The target was the killer suppression protein HigA from Streptomycetaceae: MDVWYADRKLRKICESEKDLRRTYGAPLAGKVGQRLRALEAAETLEDMRPPALGRCHELTGDREGCLSLHLNANWRLIFSPTEFAEDEQGGLDWSSVTSVTIEGIEDYH

The starting minibinder was: SKKKKKKIKRQIRIVRRSERRVNRNLMALEQASKKLSKLQKKGINKKKAKRLKKFIKRVTKFYKKQLKKLKKGRKKLEKLQ

A model of the two together, with the target as the first chain:
């Protein structure tokens, strides 16, 4: 899928392995890189649905409209579908999603 | 009234979510447009440039739909106030 970024600072960090390591440390940076590559390799968001790596799921509350990928016990990669269709139940049709926007890398302790 | 205040707060949240979605689309269109411009200047990968043009057209249509939803949401909020 095409991968875009919510802001320029986030894009700069995520597009540089050096800046990722500097910002998050080598282990977490490696996980972020792995998840970004998985999103890029996927044809649609449906390819990310469990049992695929990362426990990808939709968020609720203040983050409704976003999805989460597991990085480690505390950290998550937060992203959203750039454009999408609804399924028959009015929910997100994951197979309609061919592009995502990275929202942030967040500590959920 | 307490009931009217709850309706207003709910509608504010709806409008804020809609604003975030519209902004997300604009950021993606900006990034895609810059990428397309680079591909065209260098004259490389005409297939990728064509795919990116289709993407920009599709996301622009989606953005316009979300903008209409945002305008409708703002009018509803105005009527509640």
């Amino acid at each position: 899928m095409d991968v875009w970024y919510a802001d320029r600072k986030l894009r700069k960090i995520c597009e540089s392995e050096k800046d990722l390591r500097r910002t998050y440390g080598a282990p977490l940076a490696g996980k972020v890189g792995q998840r970004l590559r998985a999103l890029e390799a996927a044809e649609t968001l449906e390819d990310m649905r469990p049992p695929a790596l990362g426990r990808c799921h939709e968020l609720t509350g203040d983050r409704e409209g976003c999805l989460s990928l597991h990085l480690n016990a505390n950290w998550r990669l937060i992203f959203s579908p750039t454009e999408f269709a609804e399924d028959e139940q009015g929910g997100l049709d994951w197979s309609s999603v061919t592009s995502v926007t990275i929202e942030g890398i967040e500590d959920y302790h | 009234s307490k009931k009217k205040k709850k309706k207003i707060k709910r509608q504010i949240r709806i409008v804020r979510r809609s604003e975030r979605r519209v902004n997300r689309n604009l950021m993606a269109l900006e990034q895609a447009s810059k990428k397309l411009s680079k591909l065209q200047k260098k004259g490389i990968n005409k297939k990728k440039a064509k795919r990116l043009k289709k993407f920009i057209k599709r996301v622009t249509k989606f953005y316009k739909k979300q903008l209409k939803k945002l305008k409708k949401g703002r009018k509803k909020l105005e009527k509640l106030q």

Every structure and every effect on binding described here was computed, not measured.

The first step made two changes in the binder's helix 1, R17S and A32M. R17 had formed a salt bridge with target E64, and A32 had rested against target W4. According to the structural model, the pair decreased binding, so the starting design remained the parent, meaning the best design so far. No reliable pose emerged; the lost charge or crowding at W4 could have been responsible.

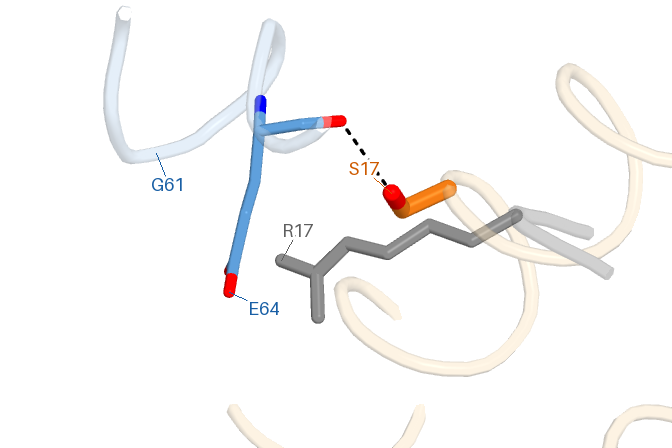
R17S near target G61 and E64, with the old side chain gray, the new one orange and target residues blue. Dashes in these pictures mark polar contacts in a single prediction; only those that persist from model to model count as bonds in the text.

Next came R13N, at a helix 1 position with no lasting target contact. With this change, predicted affinity held about steady, and the parent stayed. The asparagine found no partner either.

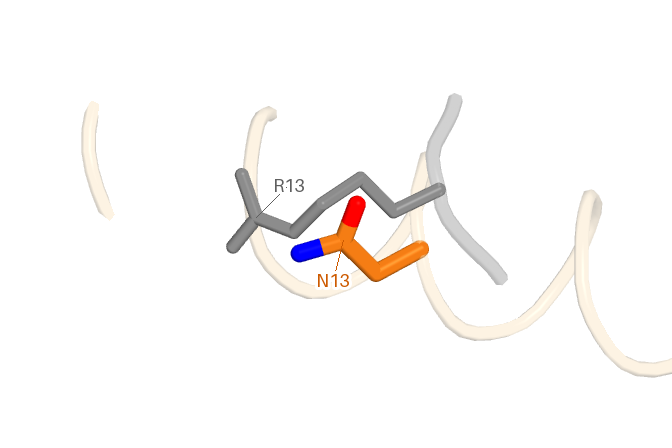
R13N, with no target residue close enough to draw.

Step three combined Q31F with L52Q in helix 2. Both old residues had touched target W4, and Q31 had also hydrogen-bonded to the backbone of target Y5. As I read the prediction, this was a large loss for binding. The binder could not be placed confidently, perhaps because phenylalanine cannot make that hydrogen bond and glutamine offered W4 a less hydrophobic neighbor.

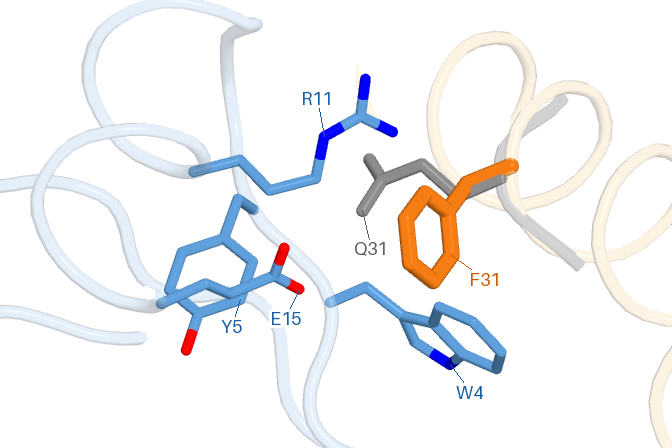
Q31F, overlaid on the parent's pose, near target W4, Y5, R11 and E15.

F62L replaced a helix 2 ring that had lain against target E83 and F84. As a result, considerable predicted affinity was gained, and this variant became the parent. L62 touched only E83, while binder F55 reached target T82. Binder N25 and V59 lost their hold on T82, and binder R58 its hydrogen bond to target T98. Those contacts hardly explained the gain; possibly the bulky ring had hindered the binder from settling.

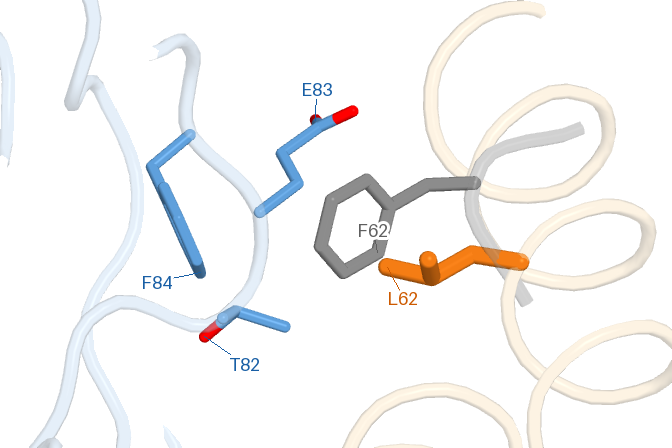
F62L beside target T82, E83 and F84.

Step five paired R20T with R24K in helix 1. R20 had hydrogen-bonded to the backbone of target D62, and R24 had engaged target S80, P81 and T101. The effect on the binder's modelled hold: much looser. K24 kept S80 and T101 and bridged to target E103, but T20 had no steady partner. Losing R20's reach may have been the cost, though neither change was tested alone.

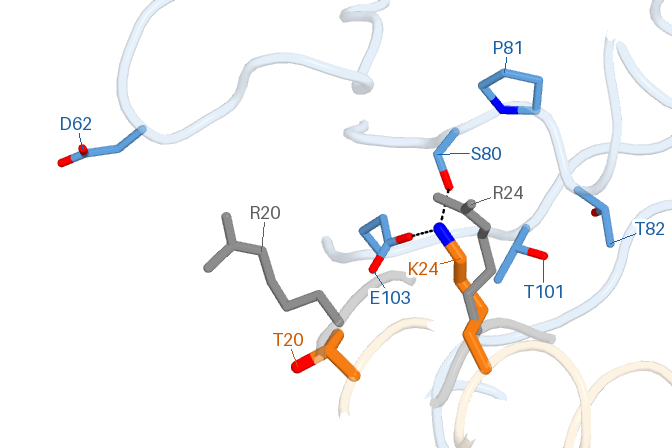
R24K and R20T with target D62, S80, P81, T82, T101 and E103.

F55Y added a hydroxyl to a helix 2 ring nestled among target W4, T82 and S99. The model suggested that this rendered the binder less potent at binding than the parent. Y55 hydrogen-bonded to W4 and S99, but its T82 contact disappeared, and binder M27 left target A6 and R8. Accommodating the hydroxyl probably disturbed the packing.

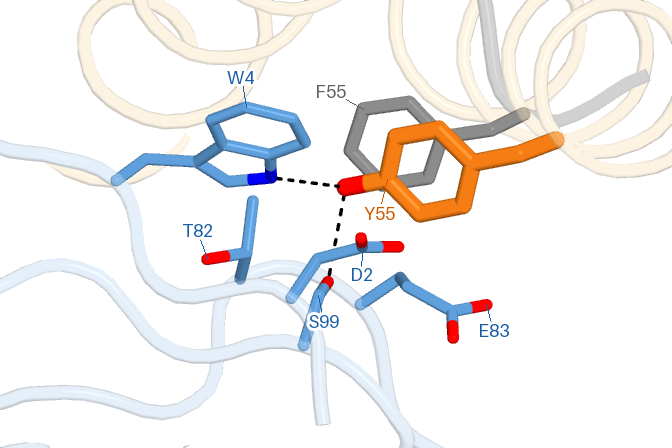
F55Y among target D2, W4, T82, E83 and S99.

K35Y in helix 1 and V59R in helix 2 replaced residues that had only grazed target W4 and E83, respectively. According to the model, they sharply decreased binding. There was no trustworthy pose to inspect, but these positions may have lacked room for bulkier side chains.

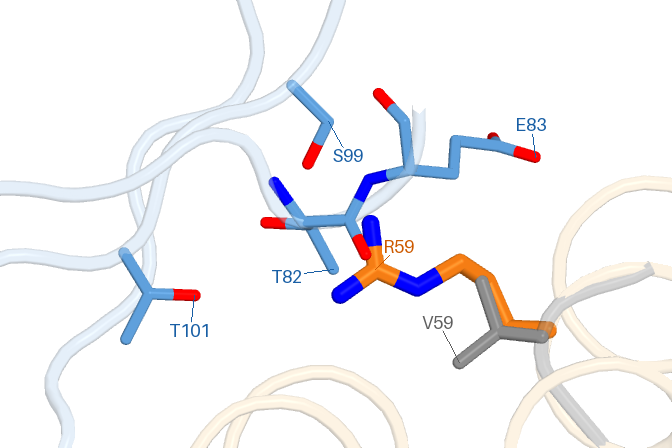
V59R, overlaid on the parent's pose, near target T82, E83, S99 and T101.

R17E and A32V revisited the salt bridge to target E64 and the alanine against target W4. When the binder carried both, its predicted affinity fell steeply, and its placement became uncertain. Glutamate would be expected to repel E64, and branched valine might have crowded W4.

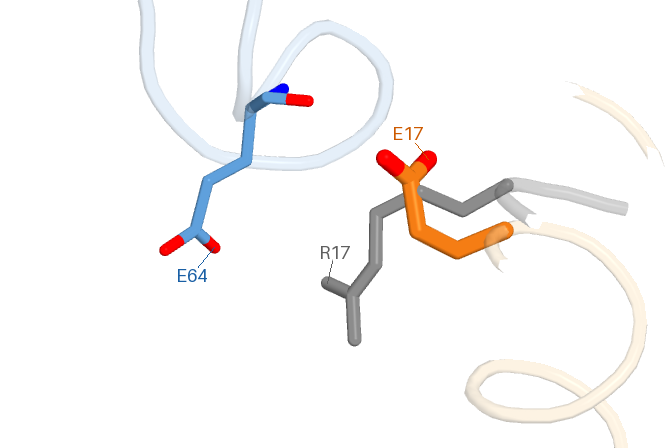
R17E beside target E64.

Step nine brought E30Q and F55H. Binder E30, in helix 1, had paired with target R8, while F55 had touched target W4, T82 and S99. To my eye, the computed result was a major loss for binding. No dependable pose remained, plausibly because a salt bridge was removed just as a hydrophobic ring became smaller and more polar.

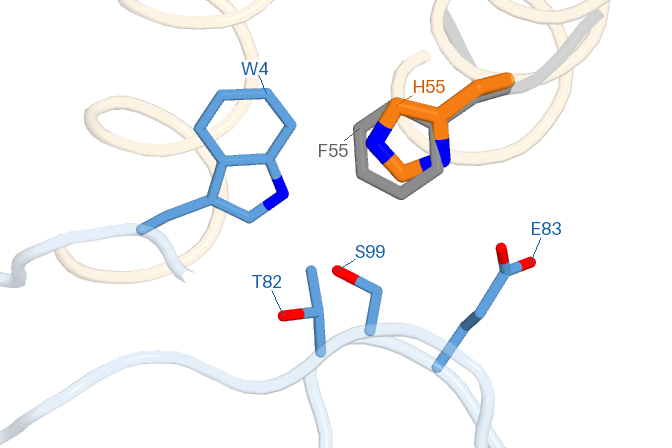
F55H, overlaid on the parent's pose, near target W4, T82, E83 and S99.

Then came Q31L with R58E. Q31 had touched target W4 and R11 and bonded to the Y5 backbone; R58 had paired with target E83. As a result of these changes, much predicted affinity was lost. The model found no convincing arrangement. Leucine's inability to make that bond and repulsion from E83 were both possible causes.

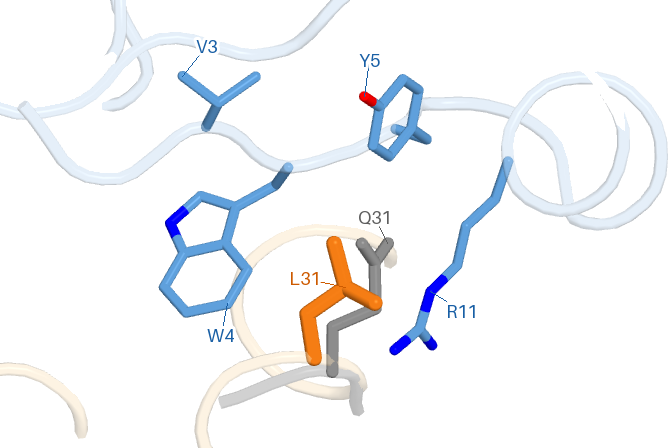
Q31L, overlaid on the parent's pose, near target V3, W4, Y5 and R11.

I44K in the binder's loop and G73L in helix 2 altered positions without steady target contacts. The effect on the predicted hold: neither tighter nor looser. The new residues did not engage the target either, and were not kept.

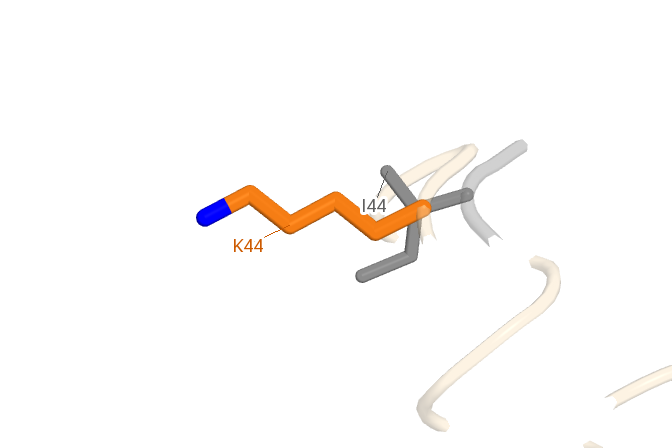
I44K, with no target residue near enough to show.

R13H replaced an arginine that now brushed target D62. By the model's estimate, it left the binder about as potent at binding as the parent, which was retained. Histidine merely skimmed target G61, apparently trading one marginal contact for another.

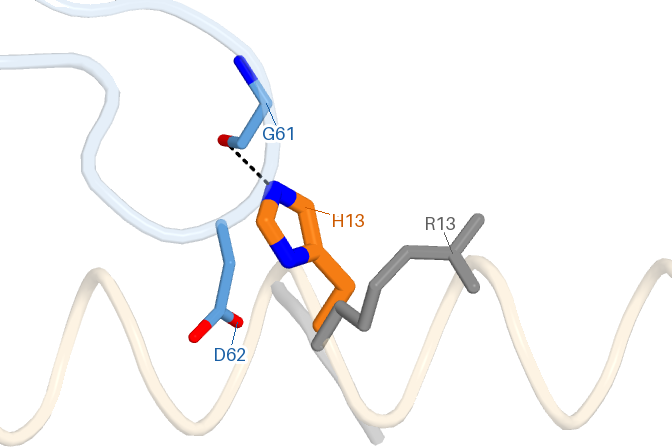
R13H near target G61 and D62.

L62A shortened the leucine resting on target E83. According to the structural model, binding was essentially unaffected, and leucine stayed. Alanine made no steady contact, and binder M27 slipped off target R8. This suggested that the earlier gain at position 62 had come from removing phenylalanine more than from adding leucine.

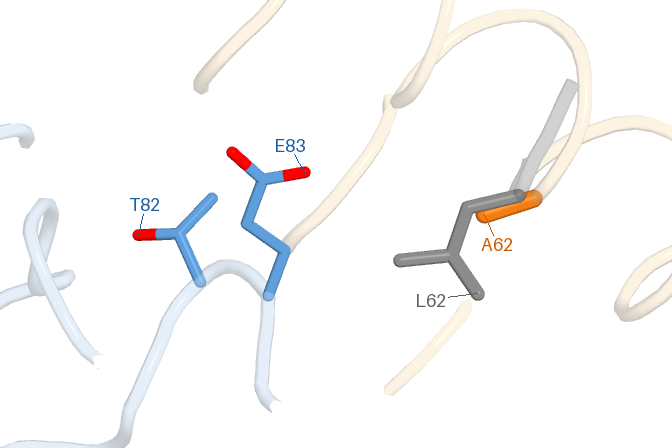
L62A beside target T82 and E83.

Step fourteen combined N25A and K34E in helix 1. N25 had lightly touched target T82, and K34 had lacked a steady partner. With both changes, expected affinity rose, and the variant became the parent. A25 made no lasting contact, while E34 formed a salt bridge with target R11. Binder Q31 gained packing against target Y5, and binder F55 left T82. An acid likely suited this arginine-bearing target helix, although helix-favoring alanine could also have helped.

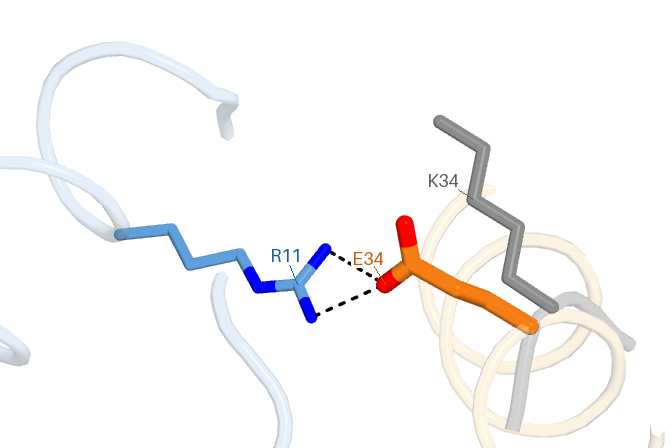
K34E beside target R11.

R51K and F55W followed, both in helix 2. R51 had paired with target D2, and F55 now lay against target W4, E83 and S99. The way I saw it, the prediction was a loss for binding. K51 let go of D2, which binder K35 picked up. W55 touched target W4, T82 and S99 and hydrogen-bonded to E83. Lysine's shorter reach or tryptophan's bulk may have outweighed the new contacts.

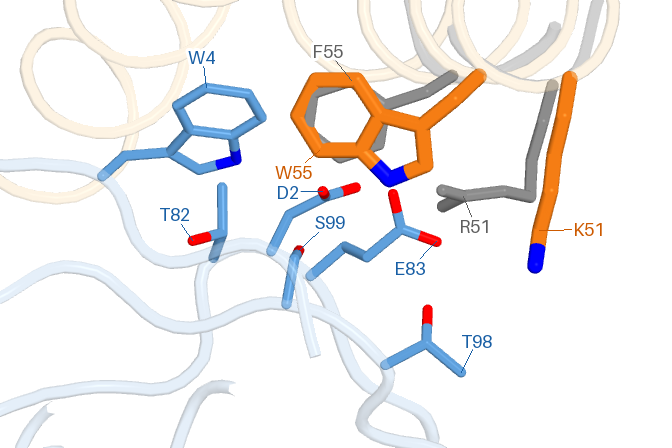
F55W and R51K with target D2, W4, T82, E83, T98 and S99.

E30W and Q31V changed neighbors: E30 had bridged to target R8, and Q31 had engaged target W4, Y5 and R11. In consequence, a great deal of computed affinity was lost. The pose was unresolved, but neither replacement could have reproduced the original polar interaction.

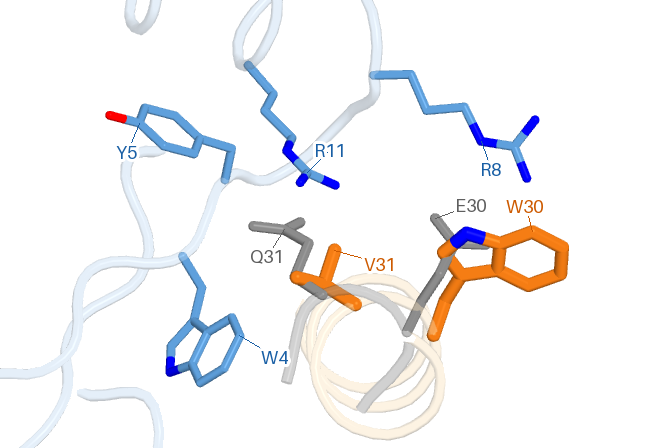
Q31V and E30W with target W4, Y5, R8 and R11.

F55S and R58Y replaced the ring against target W4, E83 and S99 and the arginine paired with E83. The effect on the modelled grip: far looser. S55 hydrogen-bonded to E83, and Y58 leaned on E83 and bonded to the backbone of target F84, while binder R17 lost target E64. The new hydrogen bonds seemingly could not repay the lost aromatic packing and salt bridges.

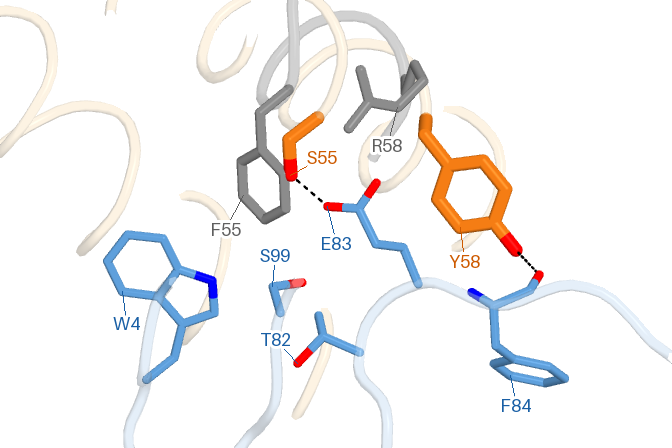
F55S and R58Y with target W4, T82, E83, F84 and S99.

E34P and R51M replaced the salt-bridge partners of target R11 and D2. The prediction was a binder less potent at binding than the parent. Neither new residue held the target, though binder K35 again took up D2. The missing charges probably mattered, and proline may also have strained helix 1.

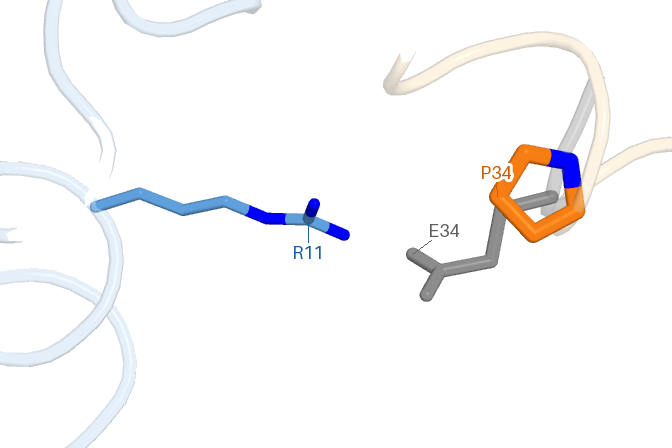
E34P beside target R11.

R24G removed a side chain that had hydrogen-bonded to target S80, lain against S80, T82 and T101, and bridged to E103. According to the structural model, it increased binding, and the change was kept. G24 only grazed T82 and T101, but binder R13 now touched target G61 and paired with D62, and binder R20 bonded to the backbone of target E64. Removing the long arginine perhaps let helix 1 settle against that target loop.

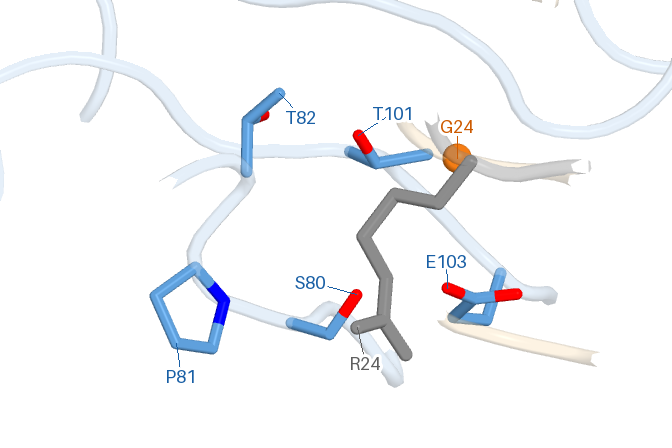
R24G near target S80, P81, T82, T101 and E103.

That made the best design, carrying R24G, N25A, K34E and F62L, with a confidently modelled interface and far better predicted binding than the start: SKKKKKKIKRQIRIVRRSERRVNGALMALEQASEKLSKLQKKGINKKKAKRLKKFIKRVTKLYKKQLKKLKKGRKKLEKLQ

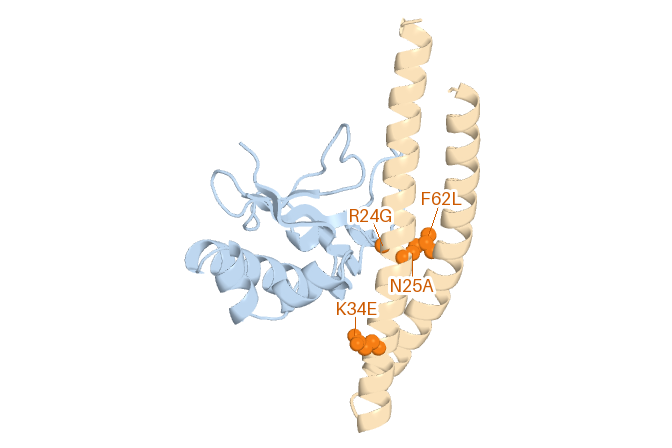
The final complex, with the target pale blue, the binder pale orange and side chains that differ from the start as orange spheres.

So what did this target want? The predictions favored a snug surround for target W4: small alanines at binder positions 28 and 32, phenylalanine at 55, and glutamine at 31, which also bonded to the target's Y5 backbone. Around that, they favored matched charges: binder E30 and E34 facing target R8 and R11, and binder R17, R51 and R58 facing target E64, D2 and E83, with binder R13 and R20 reaching the target loop from G61 to C66. Much of this rested on paired changes, so individual contributions remained uncertain.

The predictions argued against reversing those charges, against polar replacements at binder position 55, and against bulk at 24 and 62, where glycine outdid arginine and leucine outdid phenylalanine even though each gave up contacts of its own.